# Side-chain swaps in a nanobody against a MaoC-like protein

The target is a MaoC-like domain-containing protein from Rhodospirillales.

Target sequence: MAGLSVGERFEQVVTFDEAGARAFAALVGDFNPAHHDEDFASKGRFGGLIISGTQSTGMMMAMTATYLAGKGKALGLDYSFKFRKAVRMGESVTMAWEVTHVTAKPGLGDIIDMTGTLTVHSTGEVAVTGTGKAVLLADQAAE

Starting nanobody, numbered sequentially rather than by an antibody scheme: QVQLQESGGGLVQAGGSLRLSCAASGNFFSSSIMGWYRQAPGKEREFVAAINWGGRTEYADSVKGRFTISRDNAKNTVYLQMNSLKPEDTAVYYCASFNFGYWGQGTQVTVSS

Modelled complex:
């Protein structure tokens, strides 16, 4: 099994259609009117509906789970995110992660450190930054 | 490679019913909000319905009362029951995982008048 290397990158393009993004927010229980009420959102700082931070960060975390699952059994350990800018509904973004450290732990597996960004296509601005830590477990052969 | 696979599309008369299925391969299903989008020729892909891990649902206004989304976590499958079909429902229907960004290849539904 090939492990992970420092500098390894993976990414995903996501478009946040308004109906789907509103549904996501409701289904995760984020009822902030910035995600649901057009009158409220249009009068606010951003001039329209914005996606729930639970959607952006949840999808960014899910990317790491998926990528690492392709390598073996993995567990998330620690994630942190900073919301730099709101993302309007209707926007397309690129979510990307880069492996920054790989630490071997004999008997357990590899500890993987990653940094992530969410970049808005229309502006080129980074709206979310993140860090992630996961373990890729050594018992790959059990599968 | 294929994470989501739709089935159950076809040709149906107006007023009829169809049930779409979407099987997920992989361990993401139980933690995902699953949903359906559709795309008619010359139109943008549009949201149809979504269901969270606990069974709560959201529907587009155009299908509310006619379509029902459901899931079977033991089978890693989401369903779309489509009743009282109209010619306007003619489209390619796509299964999606909202959390993970996966999309199926689509299944054609054609409703004849």
């Amino acid at each position: 099994m090939a492990g992970l290397s420092v500098g390894e990158r993976f990414e995903q393009v996501v478009t946040f259609d308004e109906a789907g993004a509103r549904a996501f927010a409701a289904l995760v229980g984020d009822f902030n009117p910035a995600h649901h009420d057009e009158d409220f959102a249009s009068k606010g700082r951003f001039g329209g509906l914005i996606i729930s931070g639970t959607q952006s960060t949840g999808m960014m975390m899910a990317m790491t789970a998926t990528y690492l699952a392709g390598k073996g059994k993995a567990l998330g350990l620690d994630y942190s995110f900073k919301f730099r800018k709101a993302v309007r509904m209707g926007e397309s973004v690129t979510m990307a992660w880069e492996v920054t450290h790989v630490t071997a732990k004999p008997g357990l597996g590899d500890i993987i450190d990653m940094t992530g960004t969410l970049t808005v296509h229309s502006t080129g601005e980074v709206a979310v930054t993140g860090t992630g830590k996961a373990v890729l477990l050594a018992d790959q052969a059990a599968e | 490679q294929v994470q989501l696979q739709e089935s159950g599309g076809g040709l149906v008369q107006a007023g009829g019913s169809l049930r779409l299925s979407c099987a997920a391969s992989g361990n993401f299903f139980s933690s995902s909000i699953m949903g359906w989008y559709r795309q008619a020729p010359g139109k943008e892909r549009e949201f149809v319905a979504a269901i969270n891990w606990g069974g709560r649902t959201e529907y587009a206004d155009s299908v509310k009362g006619r379509f029902t989304i459901s899931r079977d976590n033991a089978k890693n499958t989401v369903y779309l029951q489509m009743n009282s079909l109209k010619p306007e429902d003619t489209a390619v229907y796509y299964c999606a995982s909202f959390n993970f960004g996966y999309w199926g290849q689509g299944t054609q539904v054609t409703v004849s008048s």

All structures and outcomes here are computed predictions, plausible but untested by experiment.

## Arginine 56 to leucine and asparagine 99 to alanine

Computed binding goes down sharply with these two swaps. In the starting nanobody, Arg56 of the CDR2 loop rests against target Leu27, while Asn99 of CDR3 grazes target Phe24, Gly58, Met59 and Ala62. Both replacements are shorter and nonpolar, but the mutant cannot be placed reliably on the target, so their effects cannot be separated. The starting sequence remains the working design.

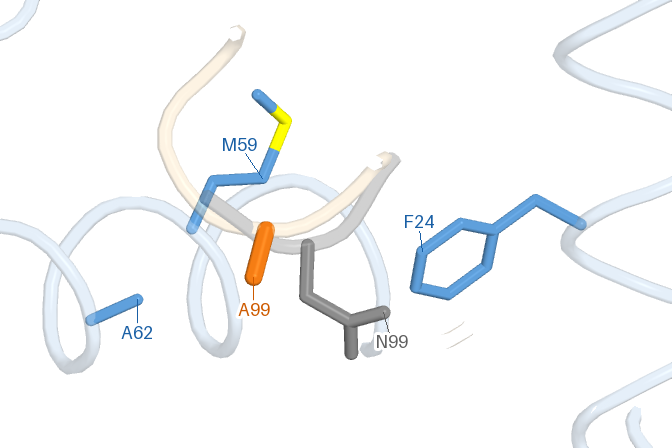
Asparagine 99 to alanine, overlaid on the earlier pose, with the old side chain gray, the new one orange and target Phe24, Met59 and Ala62 blue. These views use one predicted model apiece and draw its polar contacts as dashes; a bond that most other predictions lack is treated as absent in the text.

## Phenylalanine 98 to aspartate and tyrosine 102 to leucine

This CDR3 mutant is expected to be a much weaker binder. Binder Phe98 lies against Gly20 and Phe24 on a target helix, and binder Tyr102 touches and hydrogen-bonds to target Thr66. No dependable arrangement emerges after the swaps. Burying a charged aspartate against a nonpolar surface is a plausible cost, although the tyrosine hydroxyl disappears at the same time.

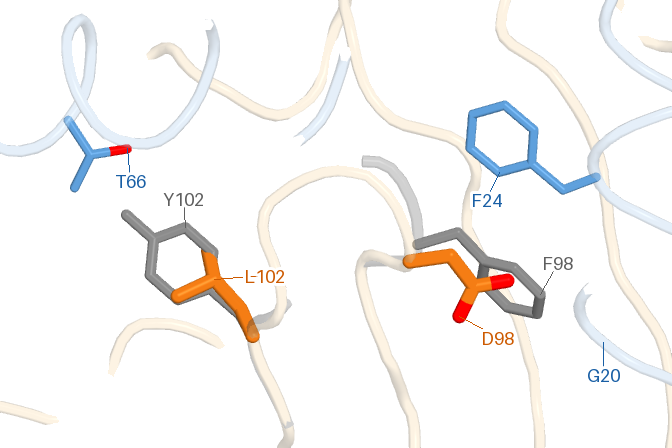
Phenylalanine 98 to aspartate and tyrosine 102 to leucine, overlaid on the earlier pose beside target Gly20, Phe24 and Thr66.

## Isoleucine 33 to arginine and isoleucine 51 to leucine

The pair is computed to be strongly unfavorable. Ile33 in CDR1 covers target Phe24 and Leu27, whereas Ile51 in CDR2 only brushes that leucine. The mutant's position on the target is uncertain. A long, charged arginine on a hydrophobic patch seems a likelier cause than the conservative swap at 51.

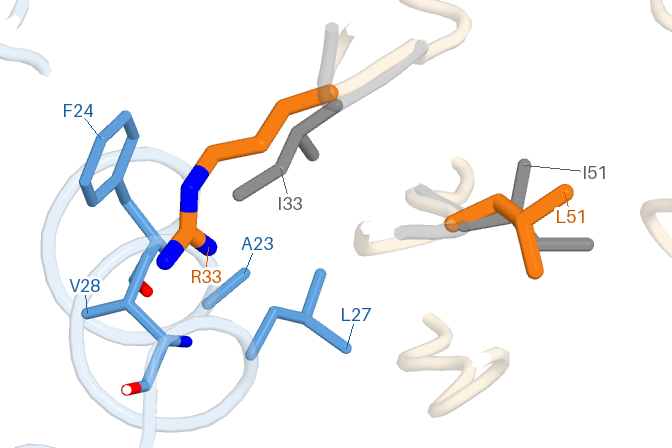
Isoleucine 33 to arginine and isoleucine 51 to leucine, overlaid on the earlier pose beside target Ala23, Phe24, Leu27 and Val28.

## Arginine 56 to histidine

This swap alone sends computed binding far down. The binder's arginine leans on target Leu27, and with histidine the model finds no convincing complex. Arginine has a flexible hydrocarbon stem that can lie along a leucine, and a short, rigid ring may be unable to imitate it.

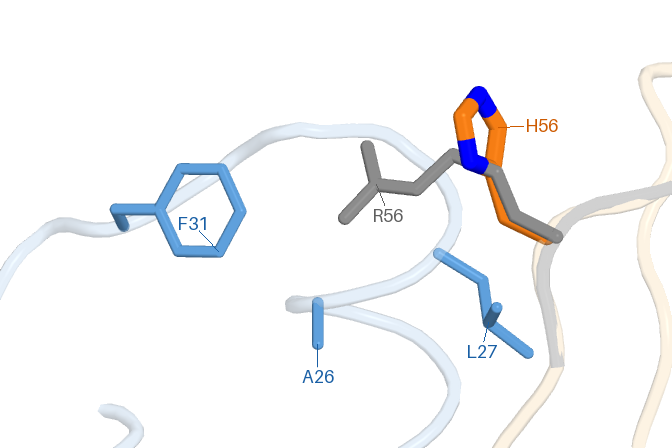
Arginine 56 to histidine, overlaid on the earlier pose beside target Ala26, Leu27 and Phe31.

## Phenylalanine 98 to leucine and phenylalanine 100 to tyrosine

Computed binding goes up, and both CDR3 swaps enter the working design. Leu98 keeps the contact with target Phe24 but gives up target Gly20. Tyr100 sits on target Ala62, as phenylalanine does.

Between them, binder Asn99 now settles against target Phe24. A smaller hydrophobic residue at 98 may let the loop fit more closely, but neither swap can take the credit alone.

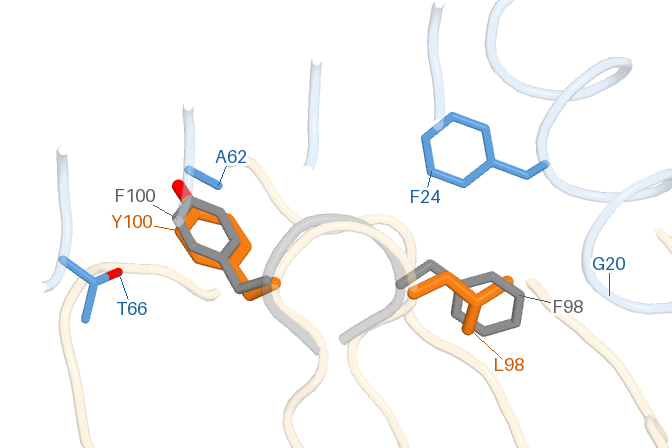
Phenylalanine 98 to leucine and phenylalanine 100 to tyrosine, with target Gly20, Phe24, Ala62 and Thr66.

## Alanine 50 to leucine and tyrosine 102 to glutamine

A far weaker binder is expected from this combination. Ala50 in CDR2 just reaches target Leu27, and binder Tyr102 hydrogen-bonds to target Thr66. Leucine might crowd a space that suits alanine, and glutamine might not replace the tyrosine's contacts. Without a trustworthy structure of the mutant complex, both explanations stay open.

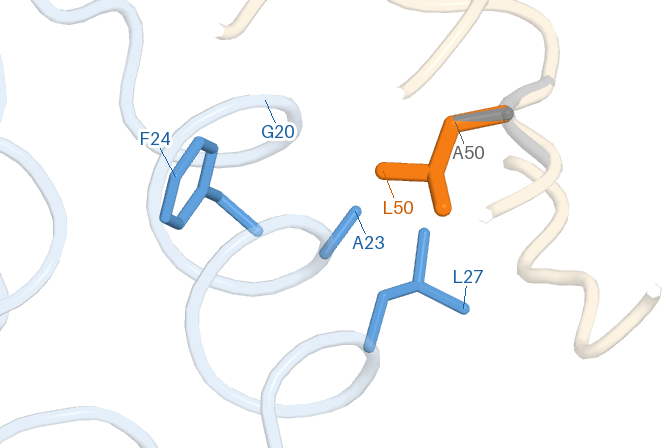
Alanine 50 to leucine, overlaid on the earlier pose beside target Gly20, Ala23, Phe24 and Leu27.

## Glycine 54 to serine and asparagine 99 to aspartate

Together these swaps are computed to be favorable, and both are carried forward. Position 54 in CDR2 makes no lasting contact with the target as either glycine or serine. Binder Asp99 rests on target Phe24, like the similarly shaped asparagine, while adding a negative charge. The contacts do not explain the gain.

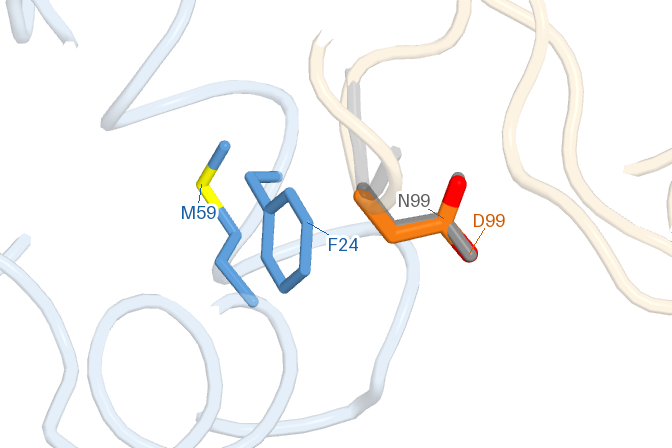
Asparagine 99 to aspartate, with target Phe24 and Met59.

## Isoleucine 51 to alanine and tyrosine 102 to leucine

The mutant is expected to be a stronger binder and becomes the working design. Binder position 51 only skims target Leu27 before and after. Binder Leu102 loses both the hydrogen bond and the packing that tyrosine makes with target Thr66, so no new contact accounts for the improvement.

That hydrogen bond appears dispensable here. This also casts suspicion on aspartate 98 in the earlier mutant containing Leu102, although the surrounding sequence differs.

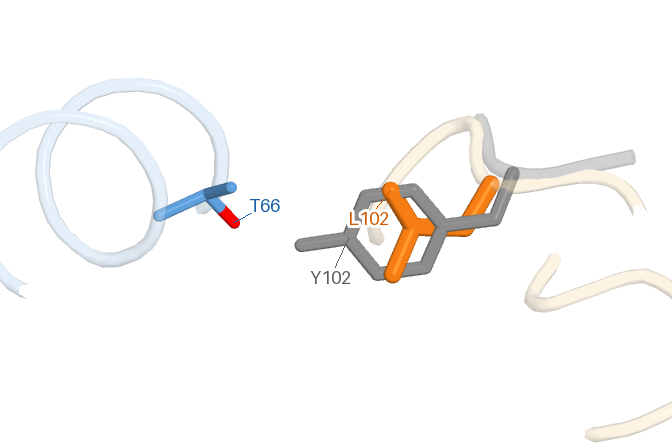
Tyrosine 102 to leucine, with target Thr66.

## Threonine 57 to tryptophan and tyrosine 100 to leucine

Here computed binding drops steeply. Despite its bulk, Trp57 in CDR2 makes only the same glancing contact with target Leu27 as threonine. Binder Leu100 trades the tyrosine's firm seat on target Ala62 for faint contacts with that residue and target Gln12. Binder Leu98 also loses its packing against target Phe24, suggesting that the ring at 100 helps position its neighbors.

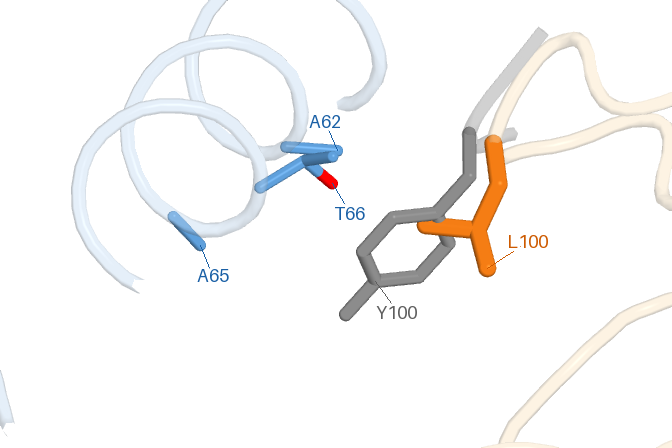
Tyrosine 100 to leucine, with target Ala62, Ala65 and Thr66.

## Alanine 51 to aspartate and asparagine 52 to tyrosine

These adjacent CDR2 swaps are computed to be highly unfavorable. Binder Asn52 lies against target Leu27 and hydrogen-bonds to its backbone, while Ala51 hardly reaches it. The mutant has no well-defined placement. Tyrosine is probably too long to reproduce the small amide's bond, and a charge at 51 could separately disturb the loop.

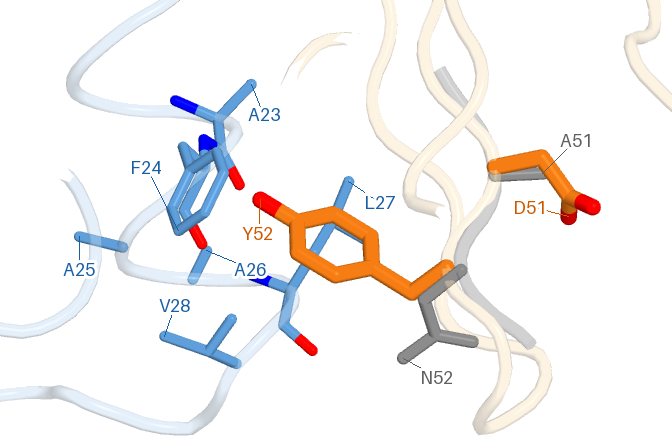
Alanine 51 to aspartate and asparagine 52 to tyrosine, overlaid on the earlier pose beside target Ala23 through Val28.

## Isoleucine 33 to lysine and threonine 57 to isoleucine

Computed binding falls a long way with this pair. Binder Ile33 engages target Phe24 and Leu27, while binder Thr57 is peripheral, and the new contacts cannot be assigned with confidence. As with arginine, a positive charge at 33 probably suits this nonpolar patch poorly, though each of those mutants carries a second swap.

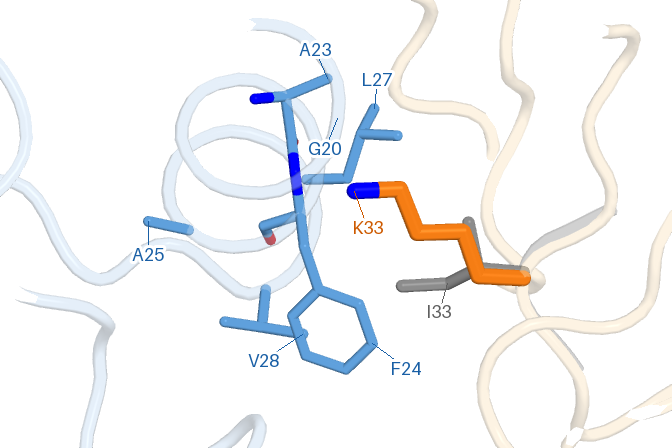
Isoleucine 33 to lysine, overlaid on the earlier pose beside target residues including Ala23, Phe24 and Leu27.

## Tyrosine 100 to isoleucine

With isoleucine, the nanobody is expected to be a much weaker binder. Ile100 still meets target Ala62, yet binder Leu98 again loses its hold on target Phe24. Hydrophobic contact at 100 is apparently not enough. A flat ring may support the loop in a way that a branched aliphatic chain cannot.

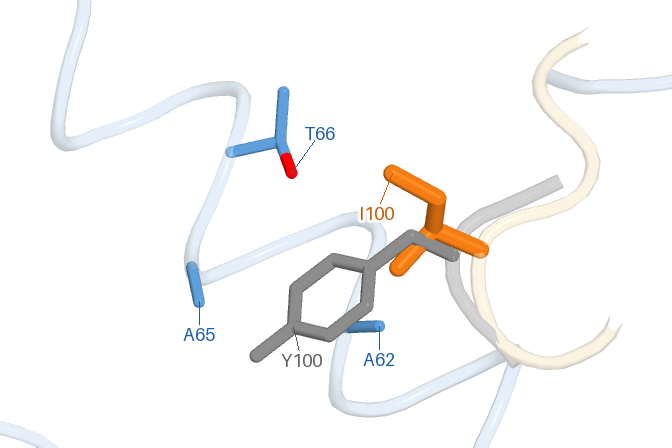
Tyrosine 100 to isoleucine, with target Ala62, Ala65 and Thr66.

## Tyrosine 100 to tryptophan

Computed binding goes down, though less than with isoleucine. The larger ring keeps target Ala62 and adds target Ala65, while binder Trp53 gains a contact with target Val28. These additions do not explain the loss, and they show that a more extensive interface need not be a better one. Tyrosine stays in the working design.

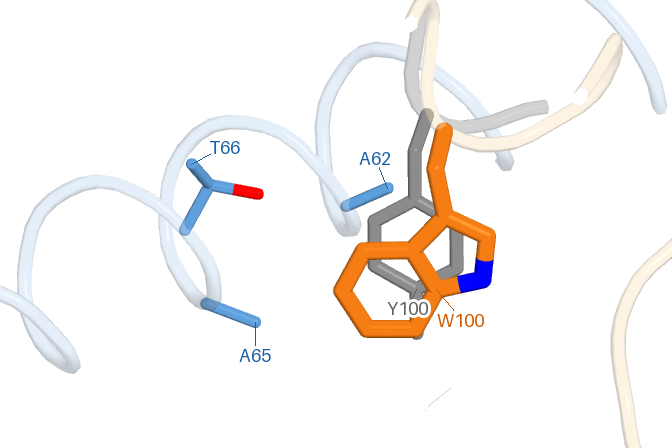
Tyrosine 100 to tryptophan, with target Ala62, Ala65 and Thr66.

## Glutamate 58 to leucine and aspartate 99 to asparagine

This combination is computed to be very unfavorable. Glu58 in CDR2 spans target Ala23, Ala26 and Leu27, whereas leucine misses Ala26. Binder position 99 stays on target Phe24, and the backbones of binder Tyr100 and Gly101 gain hydrogen bonds to target Gln12.

Those bonds evidently do not compensate. The cost could lie in the shorter reach at 58 or in removing either negative charge.

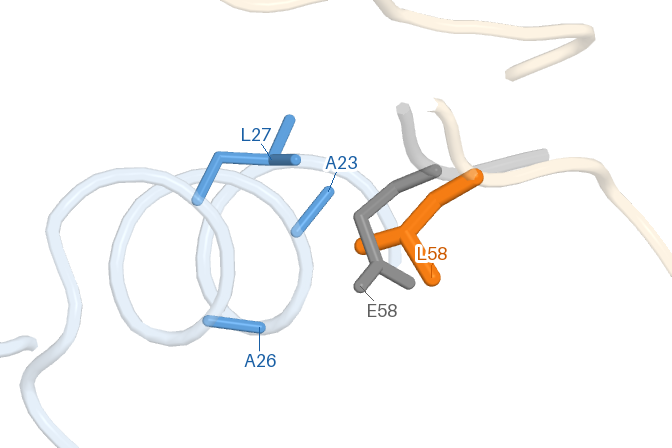
Glutamate 58 to leucine, with target Ala23, Ala26 and Leu27.

## Tyrosine 100 to methionine

Methionine is expected to make a weaker binder. It only brushes target Gln12, Ala62 and Thr66, where tyrosine rests firmly on Ala62, and binder Leu98 no longer presses against target Phe24. All three nonaromatic replacements at 100 share that second loss, supporting the idea that a ring steadies this part of CDR3.

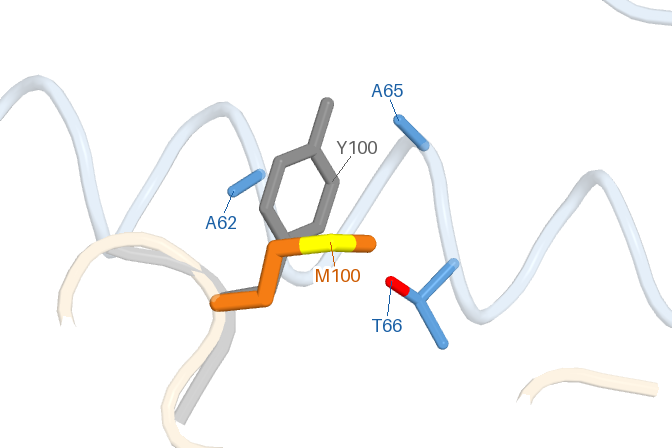
Tyrosine 100 to methionine, with target Ala62, Ala65 and Thr66.

## Aspartate 99 to leucine

This swap raises computed binding and joins the working design. Aspartate rests only on target Phe24, while leucine keeps that contact and extends to target Gly58 and Met59. The likely benefit is that a nonpolar side chain bridges two helical stretches of the target without the cost of stripping water from a carboxylate.

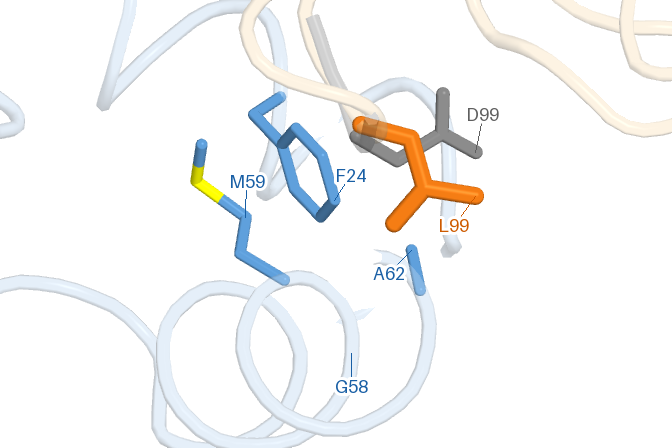
Aspartate 99 to leucine, with target Phe24, Gly58, Met59 and Ala62.

## Leucine 98 to lysine and leucine 99 to histidine

Replacing both CDR3 leucines is computed to be severely unfavorable. In the working design they share target Phe24, with Leu99 also reaching target Gly58 and Met59. The mutant yields no reliable binding geometry. A charged amine and a polar ring probably match this oily surface badly, though their separate costs are unknown.

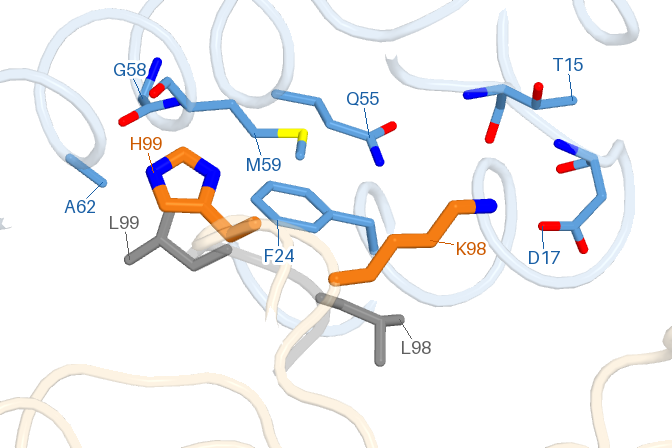
Leucine 98 to lysine and leucine 99 to histidine, overlaid on the earlier pose beside target residues including Asp17, Phe24, Gly58 and Met59.

## Leucine 99 to asparagine

Restoring the original residue brings computed binding down. Binder Asn99 retains target Phe24 but loses the packing against target Gly58 and Met59, reinforcing the case for leucine as a hydrophobic bridge.

This mutant differs only at position 58 from the earlier one carrying Leu58 and Asn99. That one fares much worse, which points to the loss of Glu58 as its main problem.

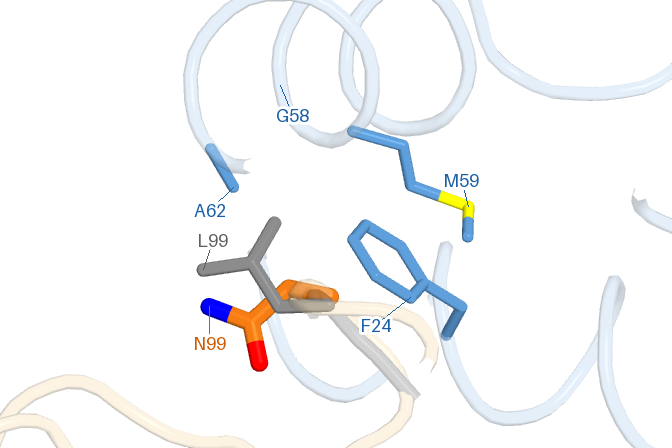
Leucine 99 to asparagine, with target Phe24, Gly58, Met59 and Ala62.

## The resulting design and what the target wants

The best design carries isoleucine 51 to alanine, glycine 54 to serine, phenylalanine 98 to leucine, asparagine 99 to leucine, phenylalanine 100 to tyrosine and tyrosine 102 to leucine. It is expected to be a much stronger binder than the starting nanobody, and its interface is predicted with confidence.

Final sequence: QVQLQESGGGLVQAGGSLRLSCAASGNFFSSSIMGWYRQAPGKEREFVAAANWSGRTEYADSVKGRFTISRDNAKNTVYLQMNSLKPEDTAVYYCASLLYGLWGQGTQVTVSS

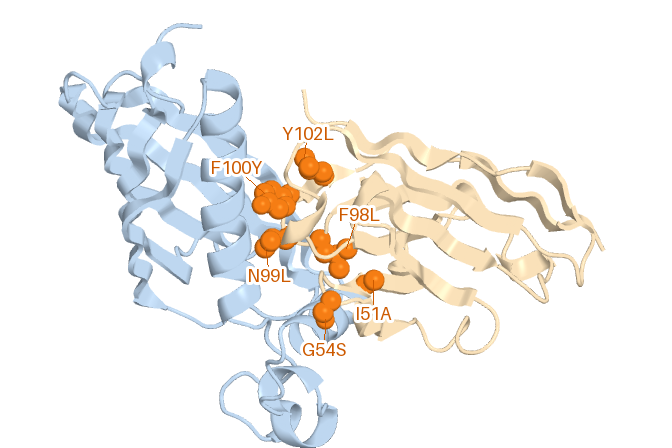
The whole final complex, with the target pale blue, the binder pale orange and side chains that differ from the start as orange spheres.

The predictions favor nonpolar cover for target Phe24 and Leu27. Binder Ile33 touches both, Leu98 meets Phe24, and Leu99 links Phe24 to target Gly58 and Met59. Over target Ala62, they favor tyrosine at binder position 100 above tryptophan, methionine or isoleucine.

Around this center, they favor keeping binder Asn52 for its hydrogen bond to the backbone of target Leu27, and Glu58 for its reach along the same helix. Arginine is preferred to histidine at binder position 56, although it is not among the final design's main contacts. In the framework, Tyr37 hydrogen-bonds to target Asp17 and Phe47 covers target Ala19, Gly20 and Ala23, but alternatives to these two are untested.

The predictions argue against charges at binder positions 33 and 98 and added bulk at 50 and 52, with the caution that this evidence comes from paired swaps. Overall, they favor well-fitted hydrophobic side chains on the target's helices over simply adding contacts or hydrogen bonds.